# Side-chain replacements in an antibody Fv against a dinitrogenase iron-molybdenum cofactor biosynthesis domain-containing protein

Target, from the Terrabacteria group: MKFAFLIMGDFNSTTDRAFIHNGQAQIIGVSNIQDATAVAKELYKDGIHCIELCGAFGEAGAKKIIDVTENKIPIGYITHLPEQYEVYKKFFNLNK

Starting Fv, numbered sequentially along each chain: VH: QVQLVESGPGRVKPSQTLSLTCTVSGDSIINIFNAWNWIRQPAGKELEWIGRIGARGTTYYNPSLKSRVTISVDRSKNEFSLTLNSVTAADTAVYFCGRIFFFFGLDYWGQGTLVTVSS VL: AIQMTQSPSTLSASVGDRVTITCRASQDDYIIVAWYQQKPGKAPKLLIYDDSKLASGVPTRFSGSGSGTEFTLTISSLQPDDFASYYCQQQDNPWTFGRGTKVEIK

Predicted structure:
Amino acid sequence: MKFAFLIMGDFNSTTDRAFIHNGQAQIIGVSNIQDATAVAKELYKDGIHCIELCGAFGEAGAKKIIDVTENKIPIGYITHLPEQYEVYKKFFNLNK
Amino acid sequence: QVQLVESGPGRVKPSQTLSLTCTVSGDSIINIFNAWNWIRQPAGKELEWIGRIGARGTTYYNPSLKSRVTISVDRSKNEFSLTLNSVTAADTAVYFCGRIFFFFGLDYWGQGTLVTVSS
Amino acid sequence: AIQMTQSPSTLSASVGDRVTITCRASQDDYIIVAWYQQKPGKAPKLLIYDDSKLASGVPTRFSGSGSGTEFTLTISSLQPDDFASYYCQQQDNPWTFGRGTKVEIK
């Protein structure tokens, strides 16, 4: 089984990669949704079995990744428990 | 509370360089999940994205302005700056700085500063 | 660059009206859209991000929908505070805004 985690931020998706367990698992930093869809397409062509997405992707971002992988592999994204919403907002200074 | 404040001269002569600074408080400019943007709006006209800079200094510029624009970061002052060379009357606008967290849209904006390009 | 064709450019409406504003992207490059409200002399305010998610503190009468190349902002029952200009924005590089829709009192 091979899977990847995509995280959003000020990253270069070519160089901001980390691999564990002989490349069976990897973490890839992506700079925006278009970079993320390009990376997901590459991974899909290379036979990735599933992709996990950080919470920044949300439902709309996840749907883009599902589309570019033809709805053929598992795609998930991180959500937060309701009691964590205020902690999350304060930590990231989100507009309230 | 996050706050962004633009500062710089309100008037610039044609062919000169426009320079603005955005001072950020309540958030860190080195946060890798944020990007820092410049946007402008001529009077009665549409918003135009100028460019953005991330925490590591990665820049993206509007191709229509790329040859004249530089955006930079001063981490010690928690500021980012806009330089626009060779200005003309067409560069007269209100200039805003703005934050984006991931790609959730521009959730914090400065109040805007009018820059007039005139002789 | 992806052009965002926003329509209408001006919209006359009465309090209580349902208002719909449309943005069409010139191509589908897996774009995600945000919507902003702007009042005269003020900075824009984020209303909708991620196509359809309400920004914090935005009234539920605002909603966003769409995918691919067609995106809409809807105000279910226009209020006096909603007379303003509205902009869509796509977040592929380079970022581009729609030309705006001015919502005016009828």

None of these antibodies was made or assayed, so all structures and binding effects are predictions.

## Mutant 1: heavy-chain F103Y / light-chain S56T

Heavy-chain F103 lay against target M8, N32, I33 and F57, while light-chain S56 touched target K96 and hydrogen-bonded to the N95 backbone. Together, the replacements were predicted to be neutral, and the starting design was kept.

Y103 traded target N32 and I33 for A56 and bonded to the A56 and F57 backbones. T56 bonded to the target's L94 backbone instead. The new interactions may simply have offset the lost ones.

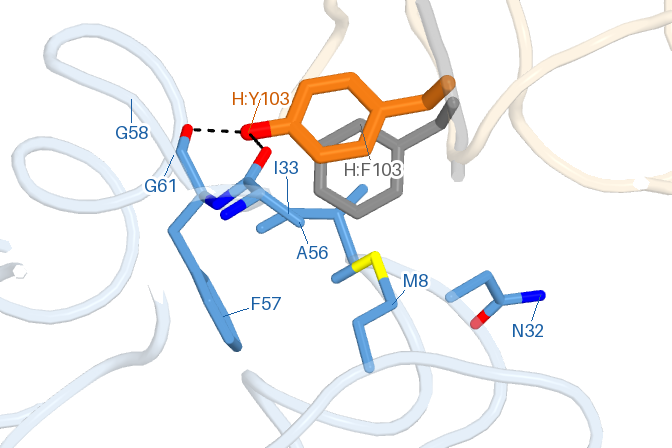
Heavy-chain F103Y near target M8, I33, A56 and F57, with the old side chain gray, the new one orange and target residues blue. These views use one predicted model apiece and draw its polar contacts as dashes; the discussion ignores those that don't recur across predictions.

## Mutant 2: light-chain Q91N

Q91, in CDR-L3, only grazed target Q34. With asparagine there, the modelled interface improved greatly, and this became the best design so far.

N91 formed a hydrogen bond to target Q34, probably because the shorter side chain placed its amide better. Elsewhere, light-chain K53 gained a salt bridge to target E59, and heavy-chain Y108 reached target K96.

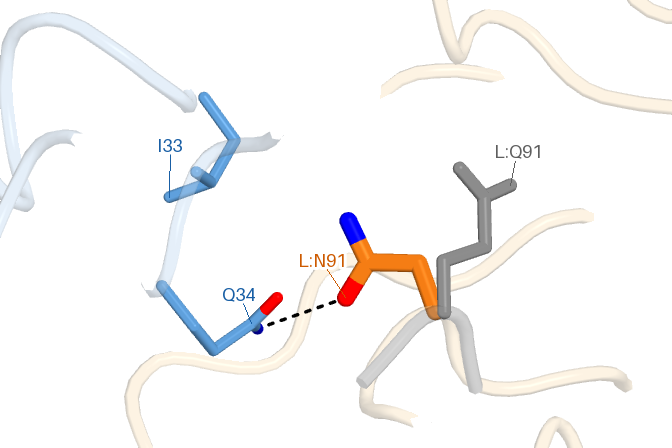
Light-chain Q91N beside target I33 and Q34.

## Mutant 3: heavy-chain G57K/R99I

G57 in CDR-H2 had marginal contact with target D10, and R99 in CDR-H3 hydrogen-bonded to the backbones of target F92 and N93. Predicted binding was about the same, so neither replacement was kept.

K57 stayed peripheral and I99 made no lasting contact. Heavy-chain V2 and D27 lost target N93, and heavy-chain F101 lost target F92. New contacts from heavy-chain F103 to target G55, and from F104 to target Y88 and L94, may have compensated.

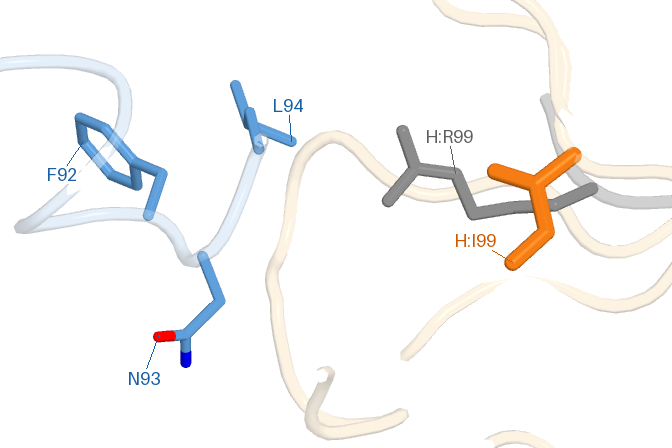
Heavy-chain R99I with target F92, N93 and L94.

## Mutant 4: heavy-chain F104Y

F104 in CDR-H3 rested against target A56. Adding a hydroxyl was predicted to be neutral, and phenylalanine stayed.

Y104 kept that contact and bonded to the backbones of target G55 and A56, while heavy-chain F103 picked up target I33. Such bonds may only repay the cost of taking a hydroxyl out of water.

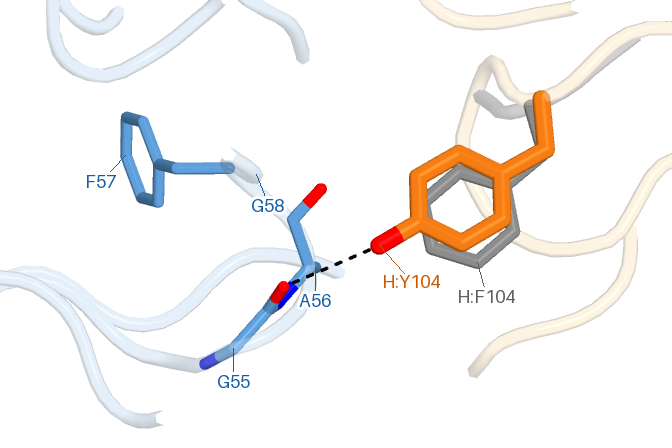
Heavy-chain F104Y next to target G55 through G58.

## Mutant 5: heavy-chain G57M/F103L

In the best design so far, G57 skimmed target D10 and F103 contacted target M8 and S31. The modelled interface neither improved nor deteriorated, and the pair was set aside.

M57 hardly engaged the target, while L103 touched target M8 and I33. Heavy-chain R56 lost a bond to the target's D10 backbone, and light-chain K53 lost its salt bridge. An aromatic ring seemed dispensable at position 103.

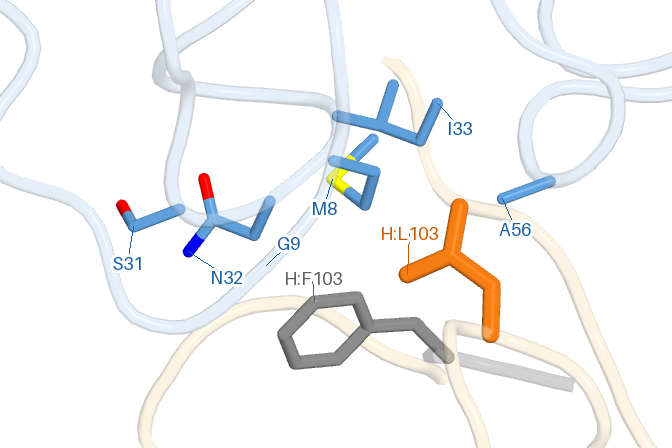
Heavy-chain F103L among target M8, S31 and I33.

## Mutant 6: heavy-chain F101L/F103G

Within CDR-H3, F101 sat against target F92 and L94, and F103 against target M8 and S31. This pair was predicted to improve binding and was carried forward.

L101 preserved the old contacts, G103 only brushed target M8 and A56, and heavy-chain F104 gained target L94. Less bulk and a flexible glycine may have let the loop settle better, although neither replacement was tried alone.

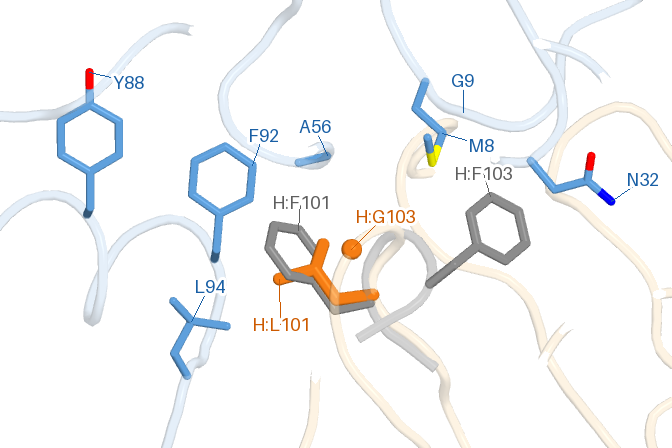
Heavy-chain F101L/F103G with target M8, A56, F92 and L94.

## Mutant 7: heavy-chain F104M/Y108L

F104 now touched target L94, and Y108, at the end of CDR-H3, hydrogen-bonded to the backbone of target N93. The mutant was expected to bind about equally well and was not adopted.

M104 and L108 made only faint contact with target L94 and N95, respectively. Heavy-chain G26 and R99 lost bonds to target N93 and F92, while heavy-chain D27 gained contact with N93. The contacts did not explain why these losses cost so little.

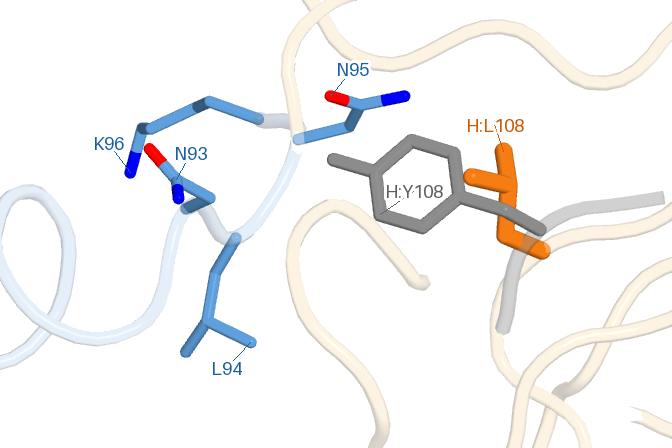
Heavy-chain Y108L alongside target N93 through K96.

## Mutant 8: heavy-chain Y108S / light-chain Y30T

Heavy-chain Y108 bonded to the target's N93 backbone. Light-chain Y30, in CDR-L1, lay across target T37, K64 and V68 and bonded to Q34 through its own backbone. The replacements were predicted to be deleterious and were dropped.

S108 bonded to target N95. T30 retained target Q34 and T37 but lost K64 and V68, and light-chain D29 lost its backbone bond to Q34. Threonine was probably too short to span these helical residues, though Y108S may have contributed.

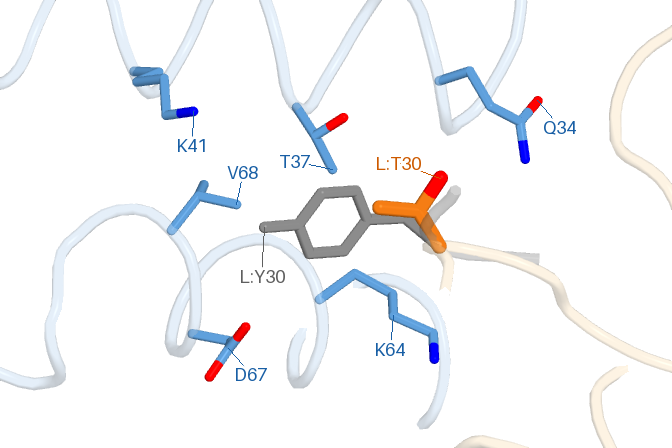
Light-chain Y30T facing target Q34, T37, K64 and V68.

## Mutant 9: light-chain D92S

D92 in CDR-L3 leaned on target Q34. Serine left predicted binding essentially unchanged, so aspartate remained.

S92 made the same contact, suggesting that the negative charge was not essential.

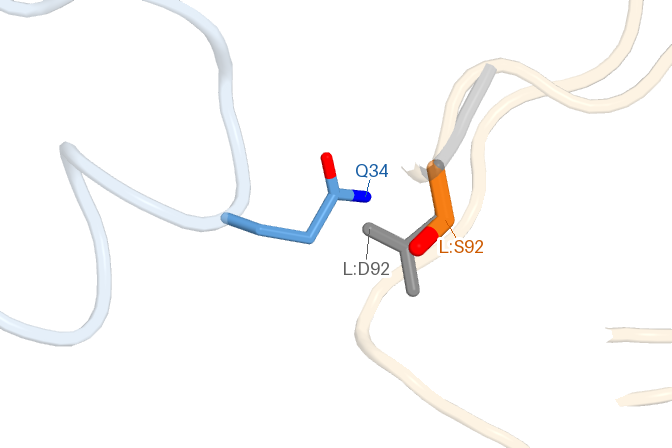
Light-chain D92S beside target Q34.

## Mutant 10: heavy-chain I100Y/F104Y

In CDR-H3, I100 had no persistent target contact, and F104 touched target L94. The double tyrosine mutant was expected to be a stronger binder and became the best design so far.

Y100 also stayed off the target and Y104 still touched L94, so the contacts offered no explanation. F104Y alone had been neutral, but in a different loop sequence. The gain could have come from Y100 supporting the loop, from Y104 suiting its altered surroundings, or from both.

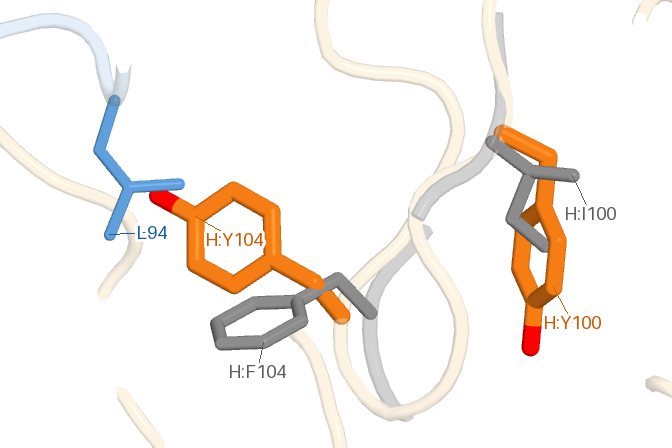
Heavy-chain I100Y/F104Y with target L94.

## Mutant 11: heavy-chain Y104M / light-chain N91S

Heavy-chain Y104 rested on target L94, and light-chain N91 hydrogen-bonded to target Q34. With both replaced, the modelled interface deteriorated, and the mutant was discarded.

M104 and S91 maintained those same interactions, leaving the cause unclear. A flexible methionine might fit less snugly than a ring, or the shorter serine might bond with poorer geometry.

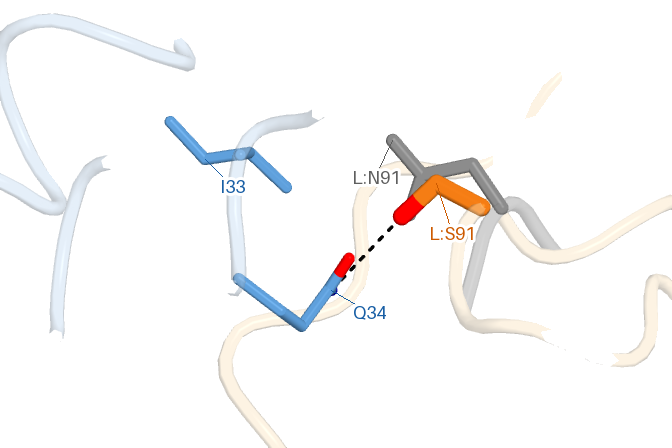
Light-chain N91S near target I33 and Q34.

## Mutant 12: heavy-chain T58K / light-chain D92Q

Heavy-chain T58, in CDR-H2, hydrogen-bonded to target D10, while light-chain D92 contacted target Q34. The combination was predicted to impair binding and was not kept.

Despite its opposite charge, K58 scarcely reached target D10. Q92 still touched target Q34, and heavy-chain Y108 gained target K96. Either the lost hydrogen bond or the longer side chain at 92 could have been responsible.

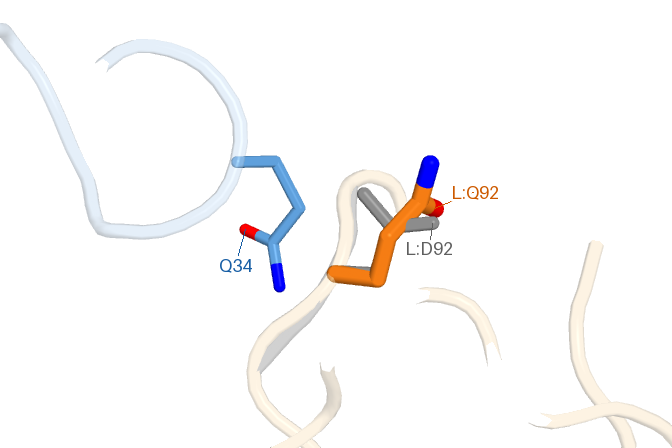
Light-chain D92Q next to target Q34.

## Mutant 13: heavy-chain T58Y

T58, with its hydrogen bond to target D10, was next replaced alone. Tyrosine was predicted to be neutral, and threonine was retained.

Y58 gave up the bond but spread over target D10, F11 and N12. The broader contact plausibly made up for the lost polar interaction.

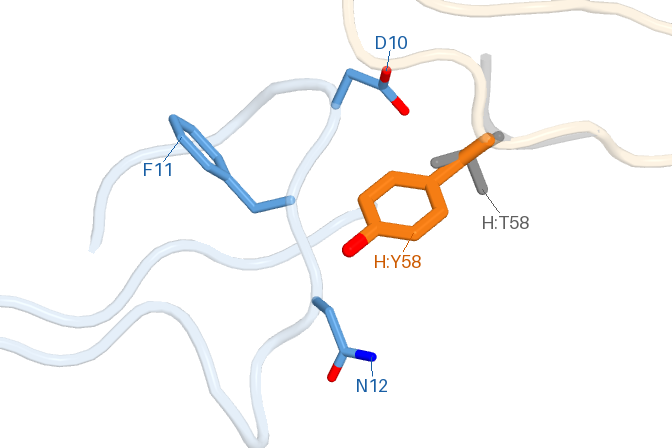
Heavy-chain T58Y with target D10, F11 and N12.

## Mutant 14: light-chain D92Y

D92 again started out against target Q34. The tyrosine mutant was expected to be a weaker binder and was rejected.

Y92 still touched target Q34 and heavy-chain Y108 gained target K96, so no lost contact accounted for this. Given the serine and glutamine results, the position may have had room only for a short side chain.

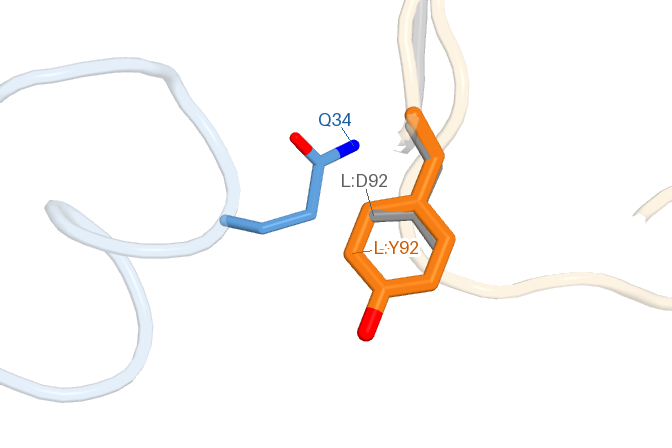
Light-chain D92Y alongside target Q34.

## Mutant 15: heavy-chain R56Y / light-chain D51W

Heavy-chain R56, in CDR-H2, formed a salt bridge with target D16 and bonded through its backbone to target D10. Light-chain D51, in CDR-L2, lightly touched target A60. Replacing both was predicted to be strongly deleterious, and the best design so far stood.

Y56 kept the backbone bond but lost the salt bridge. W51 pressed against target A60 and K64, while light-chain I31 lost its backbone bond to K64. Both the missing charge pair and crowding by tryptophan were plausible causes, and they could not be separated.

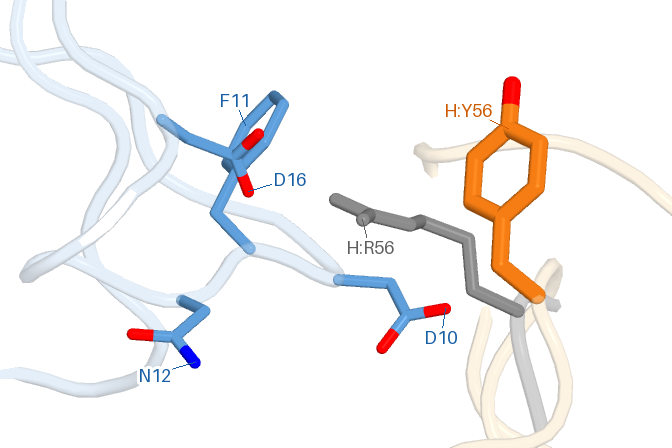
Heavy-chain R56Y near target D10, F11, N12 and D16.

## Mutant 16: heavy-chain Y108F / light-chain N91H

Heavy-chain Y108 lay against target N93 and N95, hydrogen-bonding to N95 and the N93 backbone. Light-chain N91 bonded to target Q34. The modelled interface deteriorated, so neither replacement was adopted.

F108 touched target N93 and K96 without those bonds, and H91 only grazed target N32 and Q34. Lost hydrogen bonding was the likely cause. The gain from Q91N and the tolerance of F104M/Y108L pointed more toward position 91, without proving it.

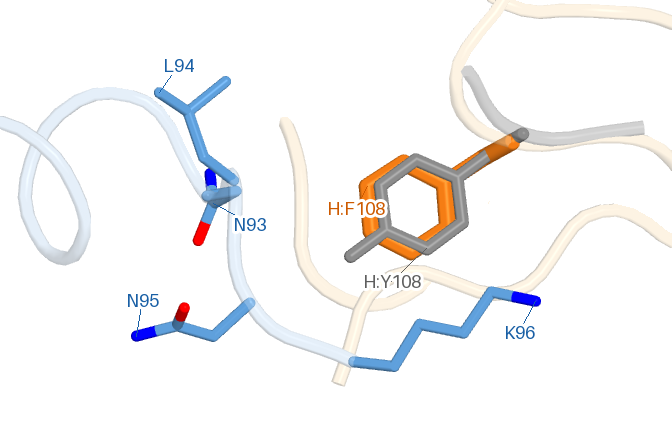
Heavy-chain Y108F beside target N93 through K96.

## The final design: heavy-chain I100Y/F101L/F103G/F104Y and light-chain Q91N

Mutant 10, which included the replacements from mutants 2 and 6, was the best overall. It was predicted to bind far better than the starting Fv, and its interface was modelled with confidence.

Final sequence: VH: QVQLVESGPGRVKPSQTLSLTCTVSGDSIINIFNAWNWIRQPAGKELEWIGRIGARGTTYYNPSLKSRVTISVDRSKNEFSLTLNSVTAADTAVYFCGRYLFGYGLDYWGQGTLVTVSS VL: AIQMTQSPSTLSASVGDRVTITCRASQDDYIIVAWYQQKPGKAPKLLIYDDSKLASGVPTRFSGSGSGTEFTLTISSLQPDDFASYYCQQNDNPWTFGRGTKVEIK

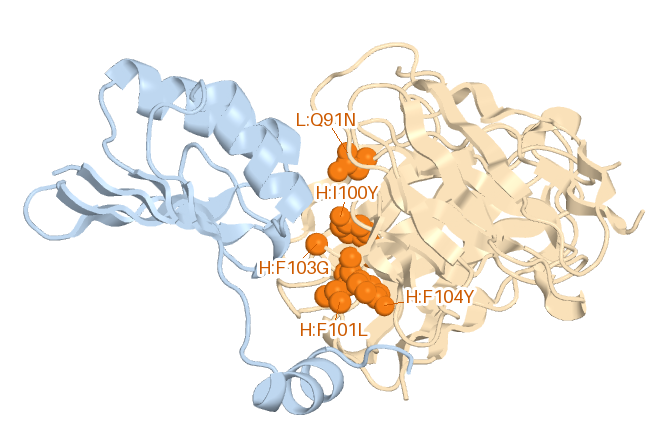
The final complex, with the target pale blue, the Fv pale orange and the replaced side chains as orange spheres.

## What this target wants from a binder

On the light chain, the predictions most clearly favored asparagine at 91, hydrogen-bonded to target Q34. They also favored a short neighbor at 92, either aspartate or serine. A large ring at light-chain 30 appeared useful for covering target T37, K64 and V68, though that evidence came from a paired replacement.

In heavy-chain CDR-H3, the favored combination was leucine at 101 against target F92, glycine at 103, and tyrosines at 100 and 104, the latter against target L94. These gains came in pairs. Heavy-chain F102 covered target M8 and G9 but was never varied. Heavy-chain R99 and Y108 bonded to the target's C-terminal stretch, yet each could be replaced in a neutral double mutant.

Facing target D16 and D10, the predictions supported keeping a positive arginine at heavy-chain 56 and either a hydrogen-bonding threonine or a broad tyrosine at 58. They argued against tyrosine at light-chain 92 and, most strongly, against removing heavy-chain R56 while placing tryptophan at light-chain 51. Less certainly, they disfavored lysine at heavy-chain 58 and serine or histidine at light-chain 91.